Interviewer: The target is an archaeal SCP2 domain-containing protein: MPVKSFDFSKMDGRRLTKVAERYPNLRVDHNSSVTLISETGEREASVDFRFTANYRAAEAVIGLIQIEGTLVWEGDAKALVRDWSSKGQMPVDAANEIHTVIMTNCIPEAVILAKELRLPPPIPIPQVNIQQPGKPPKGRSPEVA

The starting minibinder is: GYKYKALLLYNKKTSTLQLSILWSEDEDAEFEKYEENEDDKYGEFEGEDVYKLFYFLFFGFFN

This is the structural model for those sequences.
Amino acid sequence: MPVKSFDFSKMDGRRLTKVAERYPNLRVDHNSSVTLISETGEREASVDFRFTANYRAAEAVIGLIQIEGTLVWEGDAKALVRDWSSKGQMPVDAANEIHTVIMTNCIPEAVILAKELRLPPPIPIPQVNIQQPGKPPKGRSPEVA
Amino acid sequence: GYKYKALLLYNKKTSTLQLSILWSEDEDAEFEKYEENEDDKYGEFEGEDVYKLFYFLFFGFFN
Repeated sequence: MPVKSFDFSKMDGRRLTKVAERYPNLRVDHNSSVTLISETGEREASVDFRFTANYRAAEAVIGLIQIEGTLVWEGDAKALVRDWSSKGQMPVDAANEIHTVIMTNCIPEAVILAKELRLPPPIPIPQVNIQQPGKPPKGRSPEVA
Repeated sequence: GYKYKALLLYNKKTSTLQLSILWSEDEDAEFEKYEENEDDKYGEFEGEDVYKLFYFLFFGFFN
């Protein structure tokens, strides 16, 4: 596993409008950014990150979530630091790994913060559809491919 | 119900990954389309495909 540890240093959430029962149109932008990469060992790099979730309803910003922290990445640390220091970029494979870990750790926390602030969920919630035995409805539910 | 669209965008110049989720109660809603440029990687997800994206983000890493 290329990520050895993952630690949060900041969790900030803010609701900017009064609680609403419905949001006819909603946009949530999640942004994952790397802010610093440091070589900490022969095959080890420290990666500082910032995750944000910005809520917009009908063109108005209604909420802001910001999560920051540090992860430890295992791999060719010299190459990662070199690309970062020279161009502010990461090799594609490292970028995929690092952003995936940021998203998978931060989105659940954003769900929790949104609930505490009575913001809408920042991601679609799967619908549970339990059907009773009996006469099936005419037509068929689409199958998931 | 809601109409959903997800846009996954990686900006190589800023090394930033953006995931945008759009909801509308209007099933006839038209969501803006992303205009491609050479510095971005891009994916669009609609309907049931949006749920597949989040299933893997939340459940694929615990097993």

Every structure and binding outcome here is a computed prediction, not a measurement.

The first round puts methionine in place of the binder's Leu17 and histidine in place of Leu19. These strand residues lie against the target, Leu17 at His99 and Met103, Leu19 at His30. Is this variant predicted to be the better binder?

Designer: No, it is predicted to be worse. Met17 keeps the same partners and His19 adds a hydrogen bond to target His30, but binder Glu25 loses target Pro24. Partly burying a polar histidine may cost more than its bond repays.

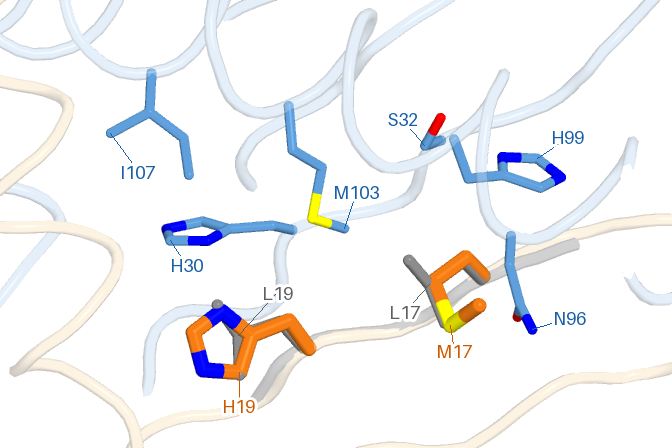
Methionine at 17 and histidine at 19 near target His30, His99 and Met103, with old side chains gray, new ones orange and target residues blue. Throughout, dashed lines are the polar contacts of just the one model drawn; the text follows the consensus of the predictions, so the two can differ.

Interviewer: Next come glutamine in place of Glu25, leucine in place of Val50 and glutamate in place of Lys52. Glu25 forms a salt bridge with target Arg22, Val50 meets target Pro124, and Lys52 has no lasting contact. Is stronger binding predicted?

Designer: No, it appears weaker in the model. Leu50 reaches further along the target loop, but neutral Gln25 gives up the salt bridge, a plausible cause.

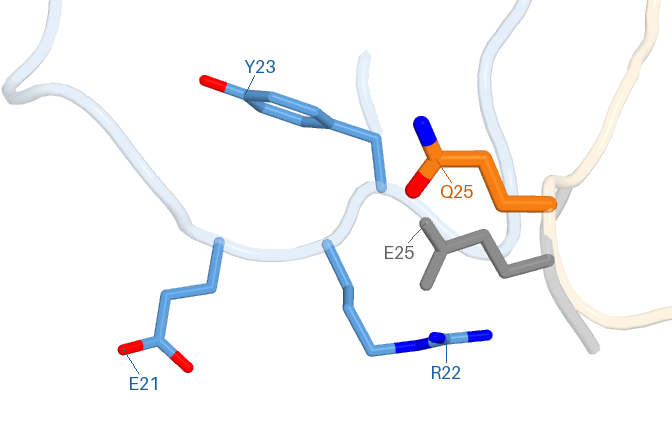
Glutamine at 25 near target Glu21, Arg22 and Tyr23, with the old binder overlaid on the new pose.

Interviewer: What happens to binding with only methionine in place of that unengaged Lys52?

Designer: It likely stays put. Methionine finds no stable partner either, so this helix position seems to contribute little.

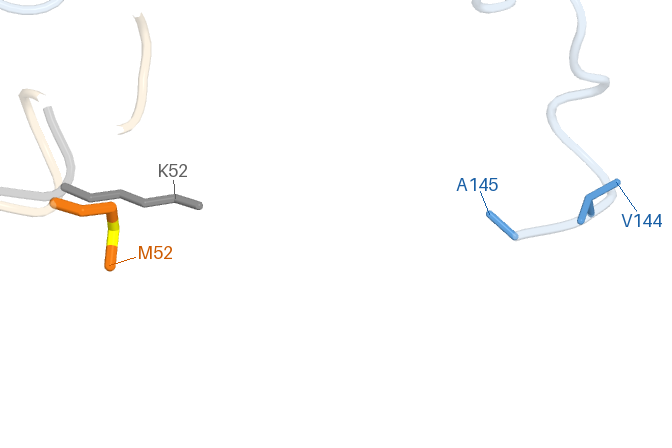
Methionine at 52, with target Val144 and Ala145.

Interviewer: Take arginine in place of Phe54, which rests on target Ile123 and Pro124, and isoleucine in place of Phe61, outside the interface. Would dropping this variant mean missing a better binder?

Designer: No, predicted binding declines. Neither new residue holds the target, and the pose shifts. A charged side chain probably suits that nonpolar patch poorly.

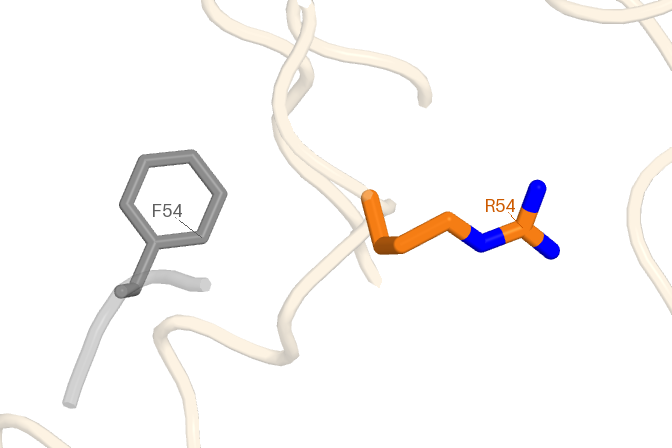
Arginine at 54, with the old binder overlaid on the new pose and no target residue close enough to draw.

Interviewer: Now tyrosine in place of Leu57, which grazes target Thr104 and Ile107, and leucine in place of Phe58, which contacts target Ile107 and Ile123. Is the variant expected to keep, gain or lose binding?

Designer: It is expected to keep it. Tyr57 reaches target Met103, while Leu58 retains both isoleucines and adds target Pro108, apparently preserving the hydrophobic cover.

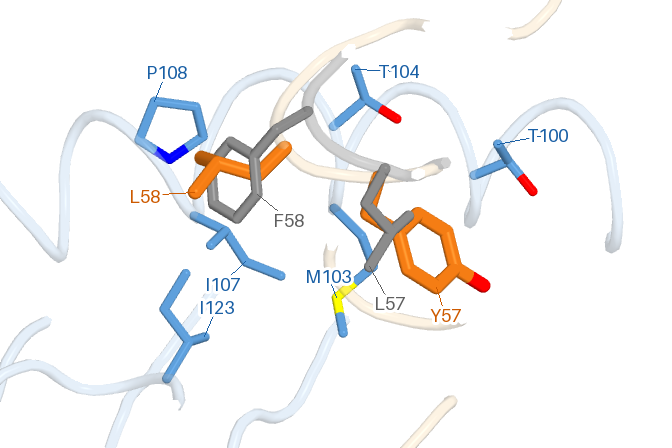
Tyrosine at 57 and leucine at 58, with target Met103, Ile107, Pro108 and Ile123.

Interviewer: Does predicted binding improve with phenylalanine in place of Tyr2, which has no regular partner, and serine in place of the lightly engaged Leu57?

Designer: No, it stays about the same, although the pose moves. Phe2 brushes target Gln127 and Ser57 loses touch, suggesting that leucine there adds little.

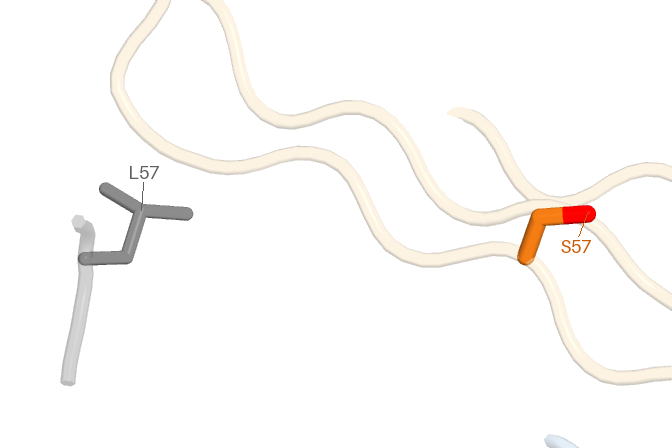
Serine at 57, with the old binder overlaid on the new pose and no target residue within drawing range.

Interviewer: This round has tryptophan in place of Tyr4, threonine in place of Ser15 and valine in place of Ser20. Tyr4 touches target Pro124, and the serines hydrogen-bond to target Gly88 and Asp29, respectively. Is this predicted to be the better binder?

Designer: No, it is predicted to be comparable. Trp4 keeps Pro124. Both those hydrogen bonds go, but Thr15 meets target Gln89 and binder Gln18 now bonds to Asp29, which may compensate.

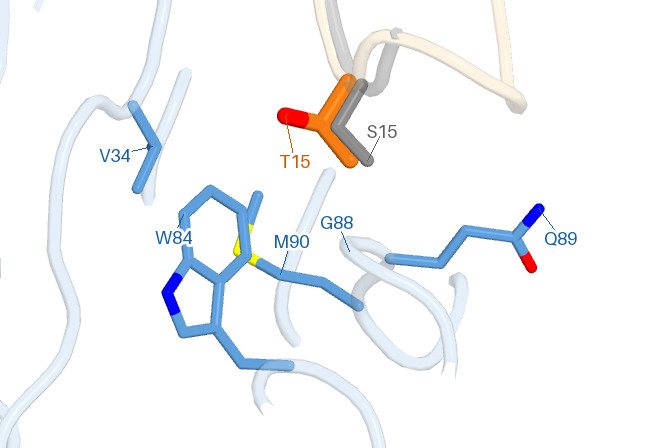
Threonine at 15, with target Trp84, Gly88 and Gln89.

Interviewer: Is stronger binding predicted with isoleucine in place of Phe58, the ring against target Ile107 and Ile123?

Designer: No, modelled binding appears comparable. Ile58 makes no lasting contact, so that ring seems dispensable in this background.

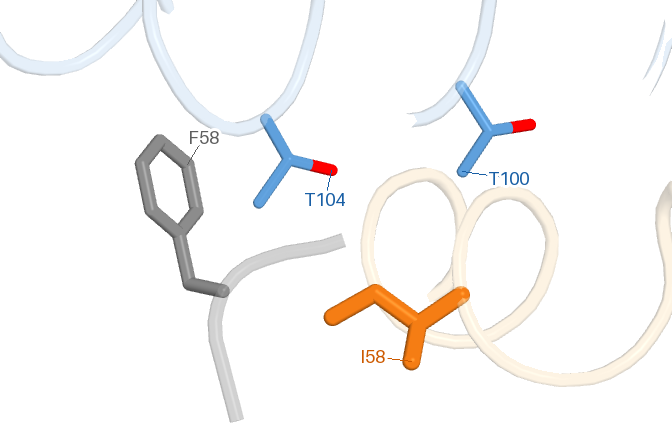
Isoleucine at 58, with target Thr100 and Thr104 and the old binder overlaid on the new pose.

Interviewer: What happens with glycine in place of Lys13, which skims target Gly88 and Gln89, and arginine in place of Glu48, which skims target Val144?

Designer: Predicted binding stays put. Gly13 remains marginal and Arg48 just reaches target Gln127, so both probably sit too near the rim to matter much.

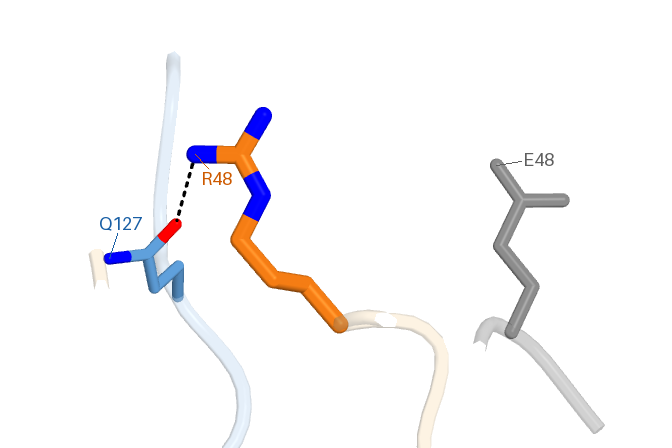
Arginine at 48 near target Gln127, with the old binder overlaid on the new pose.

Interviewer: Consider glycine in place of Tyr2, arginine in place of Lys12 and isoleucine in place of Phe61. Only Lys12 even brushes the target, at Gln89. Would skipping this variant lose a better binder?

Designer: No, it is expected to bind about the same. Arg12 only grazes the same target loop and the other two remain unengaged, presumably leaving little to change.

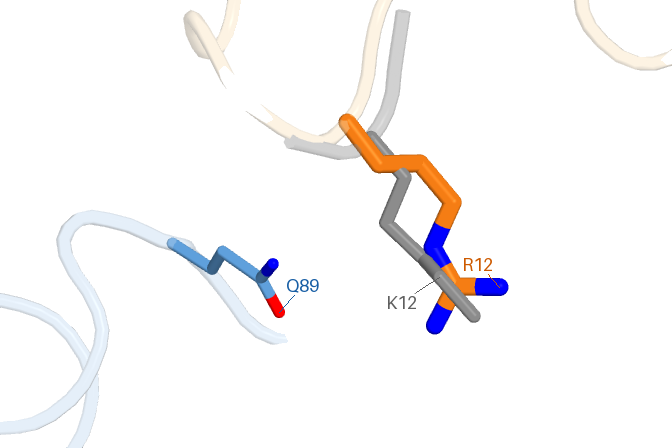
Arginine at 12 near target Gln89.

Interviewer: Next are aspartate in place of Asn11, tyrosine in place of Trp23 and phenylalanine in place of Tyr51. Asn11 has no stable partner, Trp23 spans target Leu26, Val28, Ile123 and Pro124, and Tyr51 meets target Pro124 and Pro126. Should binding hold, rise or fall?

Designer: It is expected to fall. Phe51 keeps both prolines. Tyr23 hydrogen-bonds to the target backbone at Pro121 and Ile123, but of its nonpolar partners retains only Leu26. The smaller ring may underfill this site.

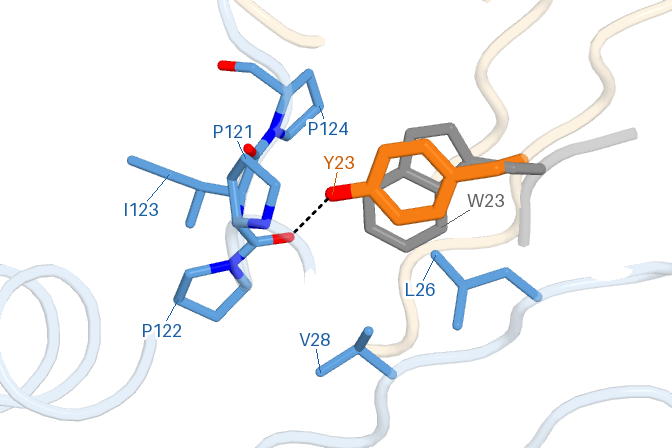
Tyrosine at 23, with target Leu26, Val28, Pro121, Ile123 and Pro124.

Interviewer: Does it help to have leucine in place of Glu32, which has no settled contact, and valine in place of Leu57, at the edge of target Thr104 and Ile107?

Designer: No, predicted binding is worse. Leu32 brushes target Arg27, while Val57 gains target Met103 and a backbone hydrogen bond to Thr104. These contacts do not explain the decline.

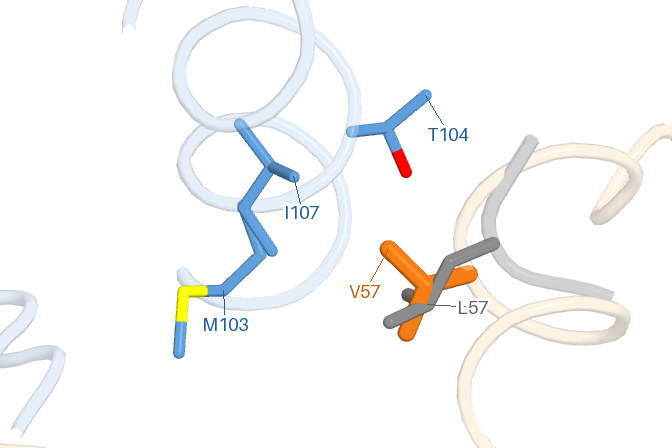
Valine at 57, with target Met103, Thr104 and Ile107.

Interviewer: Still on the starting sequence, take isoleucine in place of Tyr4, beside target Pro124, and phenylalanine in place of that same Leu57. Is this predicted to be the better binder?

Designer: Yes, it is predicted to be better, and it becomes the parent sequence. Ile4 keeps Pro124, Phe57 settles against target Met103, and binder Phe31 meets target Arg27. Tyrosine and valine at 57 also reach Met103 in variants that bring no gain, so contact alone seems insufficient. Phenylalanine may fit better, or Ile4 may be responsible.

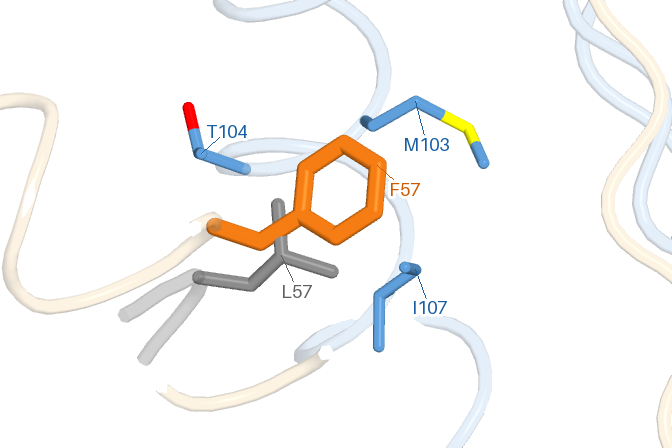
Phenylalanine at 57, with target Met103, Thr104 and Ile107.

Interviewer: Now tyrosine in place of Thr16, glutamate in place of Phe31 and tryptophan in place of Phe59. Thr16 hydrogen-bonds to target Ser33, Phe31 leans on target Arg27, and Phe59 is unengaged. Is stronger binding predicted?

Designer: No, modelled binding appears weaker. Tyr16 bonds to target Asn31 instead, and neither Glu31 nor Trp59 holds the target. Binder Ser15 loses its bonds to target Gly88 and His99, so the bulky tyrosine may unsettle this end of the strand.

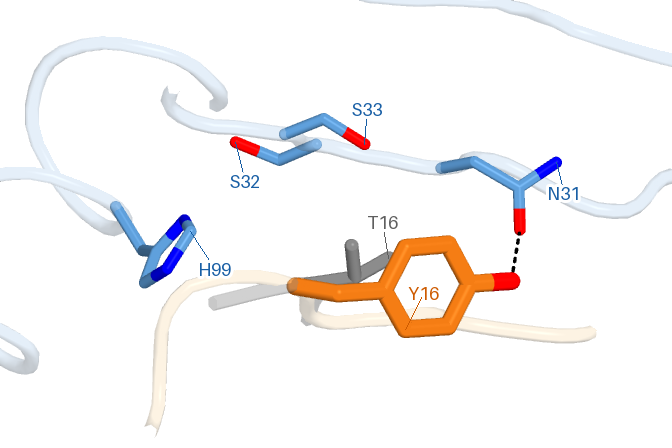
Tyrosine at 16, with target Asn31, Ser33 and His99.

Interviewer: What happens with isoleucine in place of Asp40, a strand residue with no persistent target contact?

Designer: Predicted binding goes up, and the mutation joins the parent sequence. Ile40 also stays off the target, but binder Glu32 gains a salt bridge to target Arg27. The effect is presumably indirect, perhaps because isoleucine favors a strand more than aspartate does.

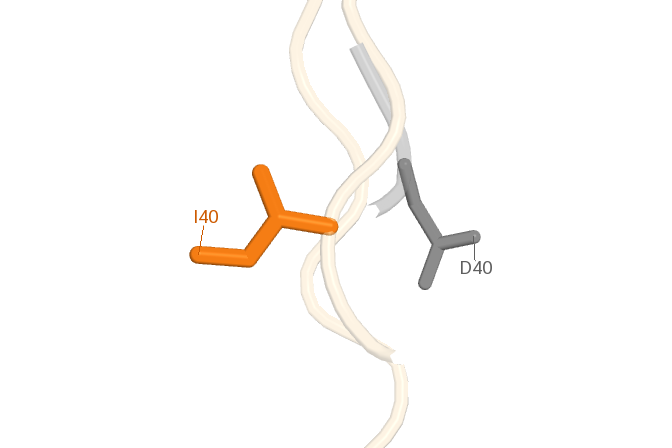
Isoleucine at 40, with no target residue near enough to show.

Interviewer: Take glutamine in place of Thr16, tryptophan in place of Leu22 and leucine in place of Tyr51. On the target, Thr16 bonds to Ser33, Leu22 meets Arg27, and Tyr51 covers Pro124 and Pro126. Would dropping this variant mean missing a better binder?

Designer: Yes, it is predicted to bind better, so all three mutations enter the parent sequence. Gln16 keeps the Ser33 bond and also rests against that residue, Trp22 lies on Arg27, and Leu51 moves to target Ile123, as does binder Ile4. An aromatic ring suits arginine and leucine suits isoleucine, but no single mutation can take the credit.

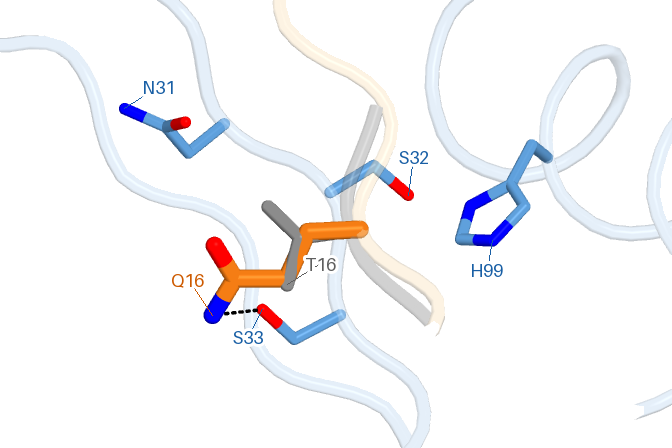
Glutamine at 16, with target Asn31, Ser33 and His99.

Interviewer: Phe54 now sits against target Ile107, Pro122 and Ile123. With leucine in place of Phe54, is the binder expected to keep, gain or lose binding?

Designer: It is expected to lose a great deal. Leu54 touches target Ile123 and Pro124 but misses Ile107 and Pro122. Hydrophobicity alone seems inadequate, and the ring probably bridges the target's helix and loop.

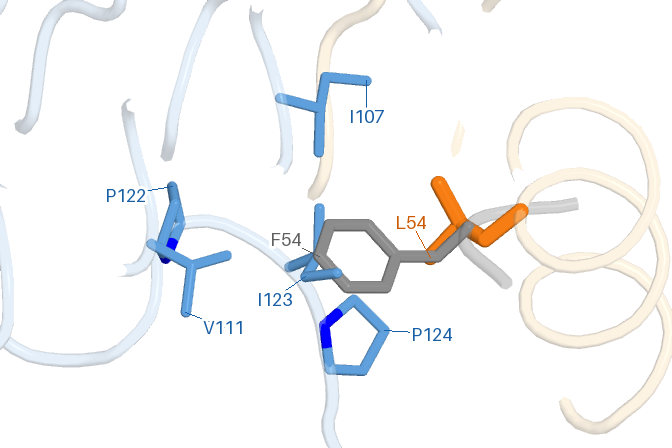
Leucine at 54, with target Ile107, Pro122, Ile123 and Pro124.

Interviewer: Which design ranks highest overall?

Designer: The one carrying Ile4, Gln16, Trp22, Ile40, Leu51 and Phe57, which is predicted to bind far better than the start: GYKIKALLLYNKKTSQLQLSIWWSEDEDAEFEKYEENEDIKYGEFEGEDVLKLFYFFFFGFFN

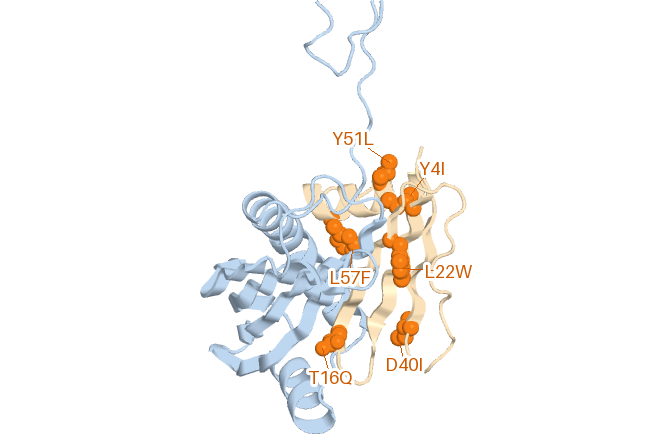
The final complex, with the target pale blue, the binder pale orange and side chains that differ from the start as orange spheres.

Interviewer: What does this target want from a binder?

Designer: The predictions favor a strand whose backbone, at binder positions 17, 19, 21 and 23, pairs with target Ser32, His30, Val28 and Leu26. Along it they favor leucines at 17 and 19, a hydrogen-bonding partner for target Ser33 at 16, and tryptophan at 23. Binder Glu25 and Glu32 complement target Arg22 and Arg27, with Trp22 also against the latter.

They also favor nonpolar cover for target Met103, Ile107 and the loop around Ile123. Binder Phe54 has the clearest support, while Ile4, Leu51 and Phe57 are supported only in combinations, and position 58 is more forgiving. Away from the interface, isoleucine is preferred to aspartate at 40.

The predictions argue against a smaller or charged residue at 54 and, less certainly because those mutations come in groups, against shrinking Trp23, neutralizing Glu25, or placing histidine at 19 or tyrosine at 16.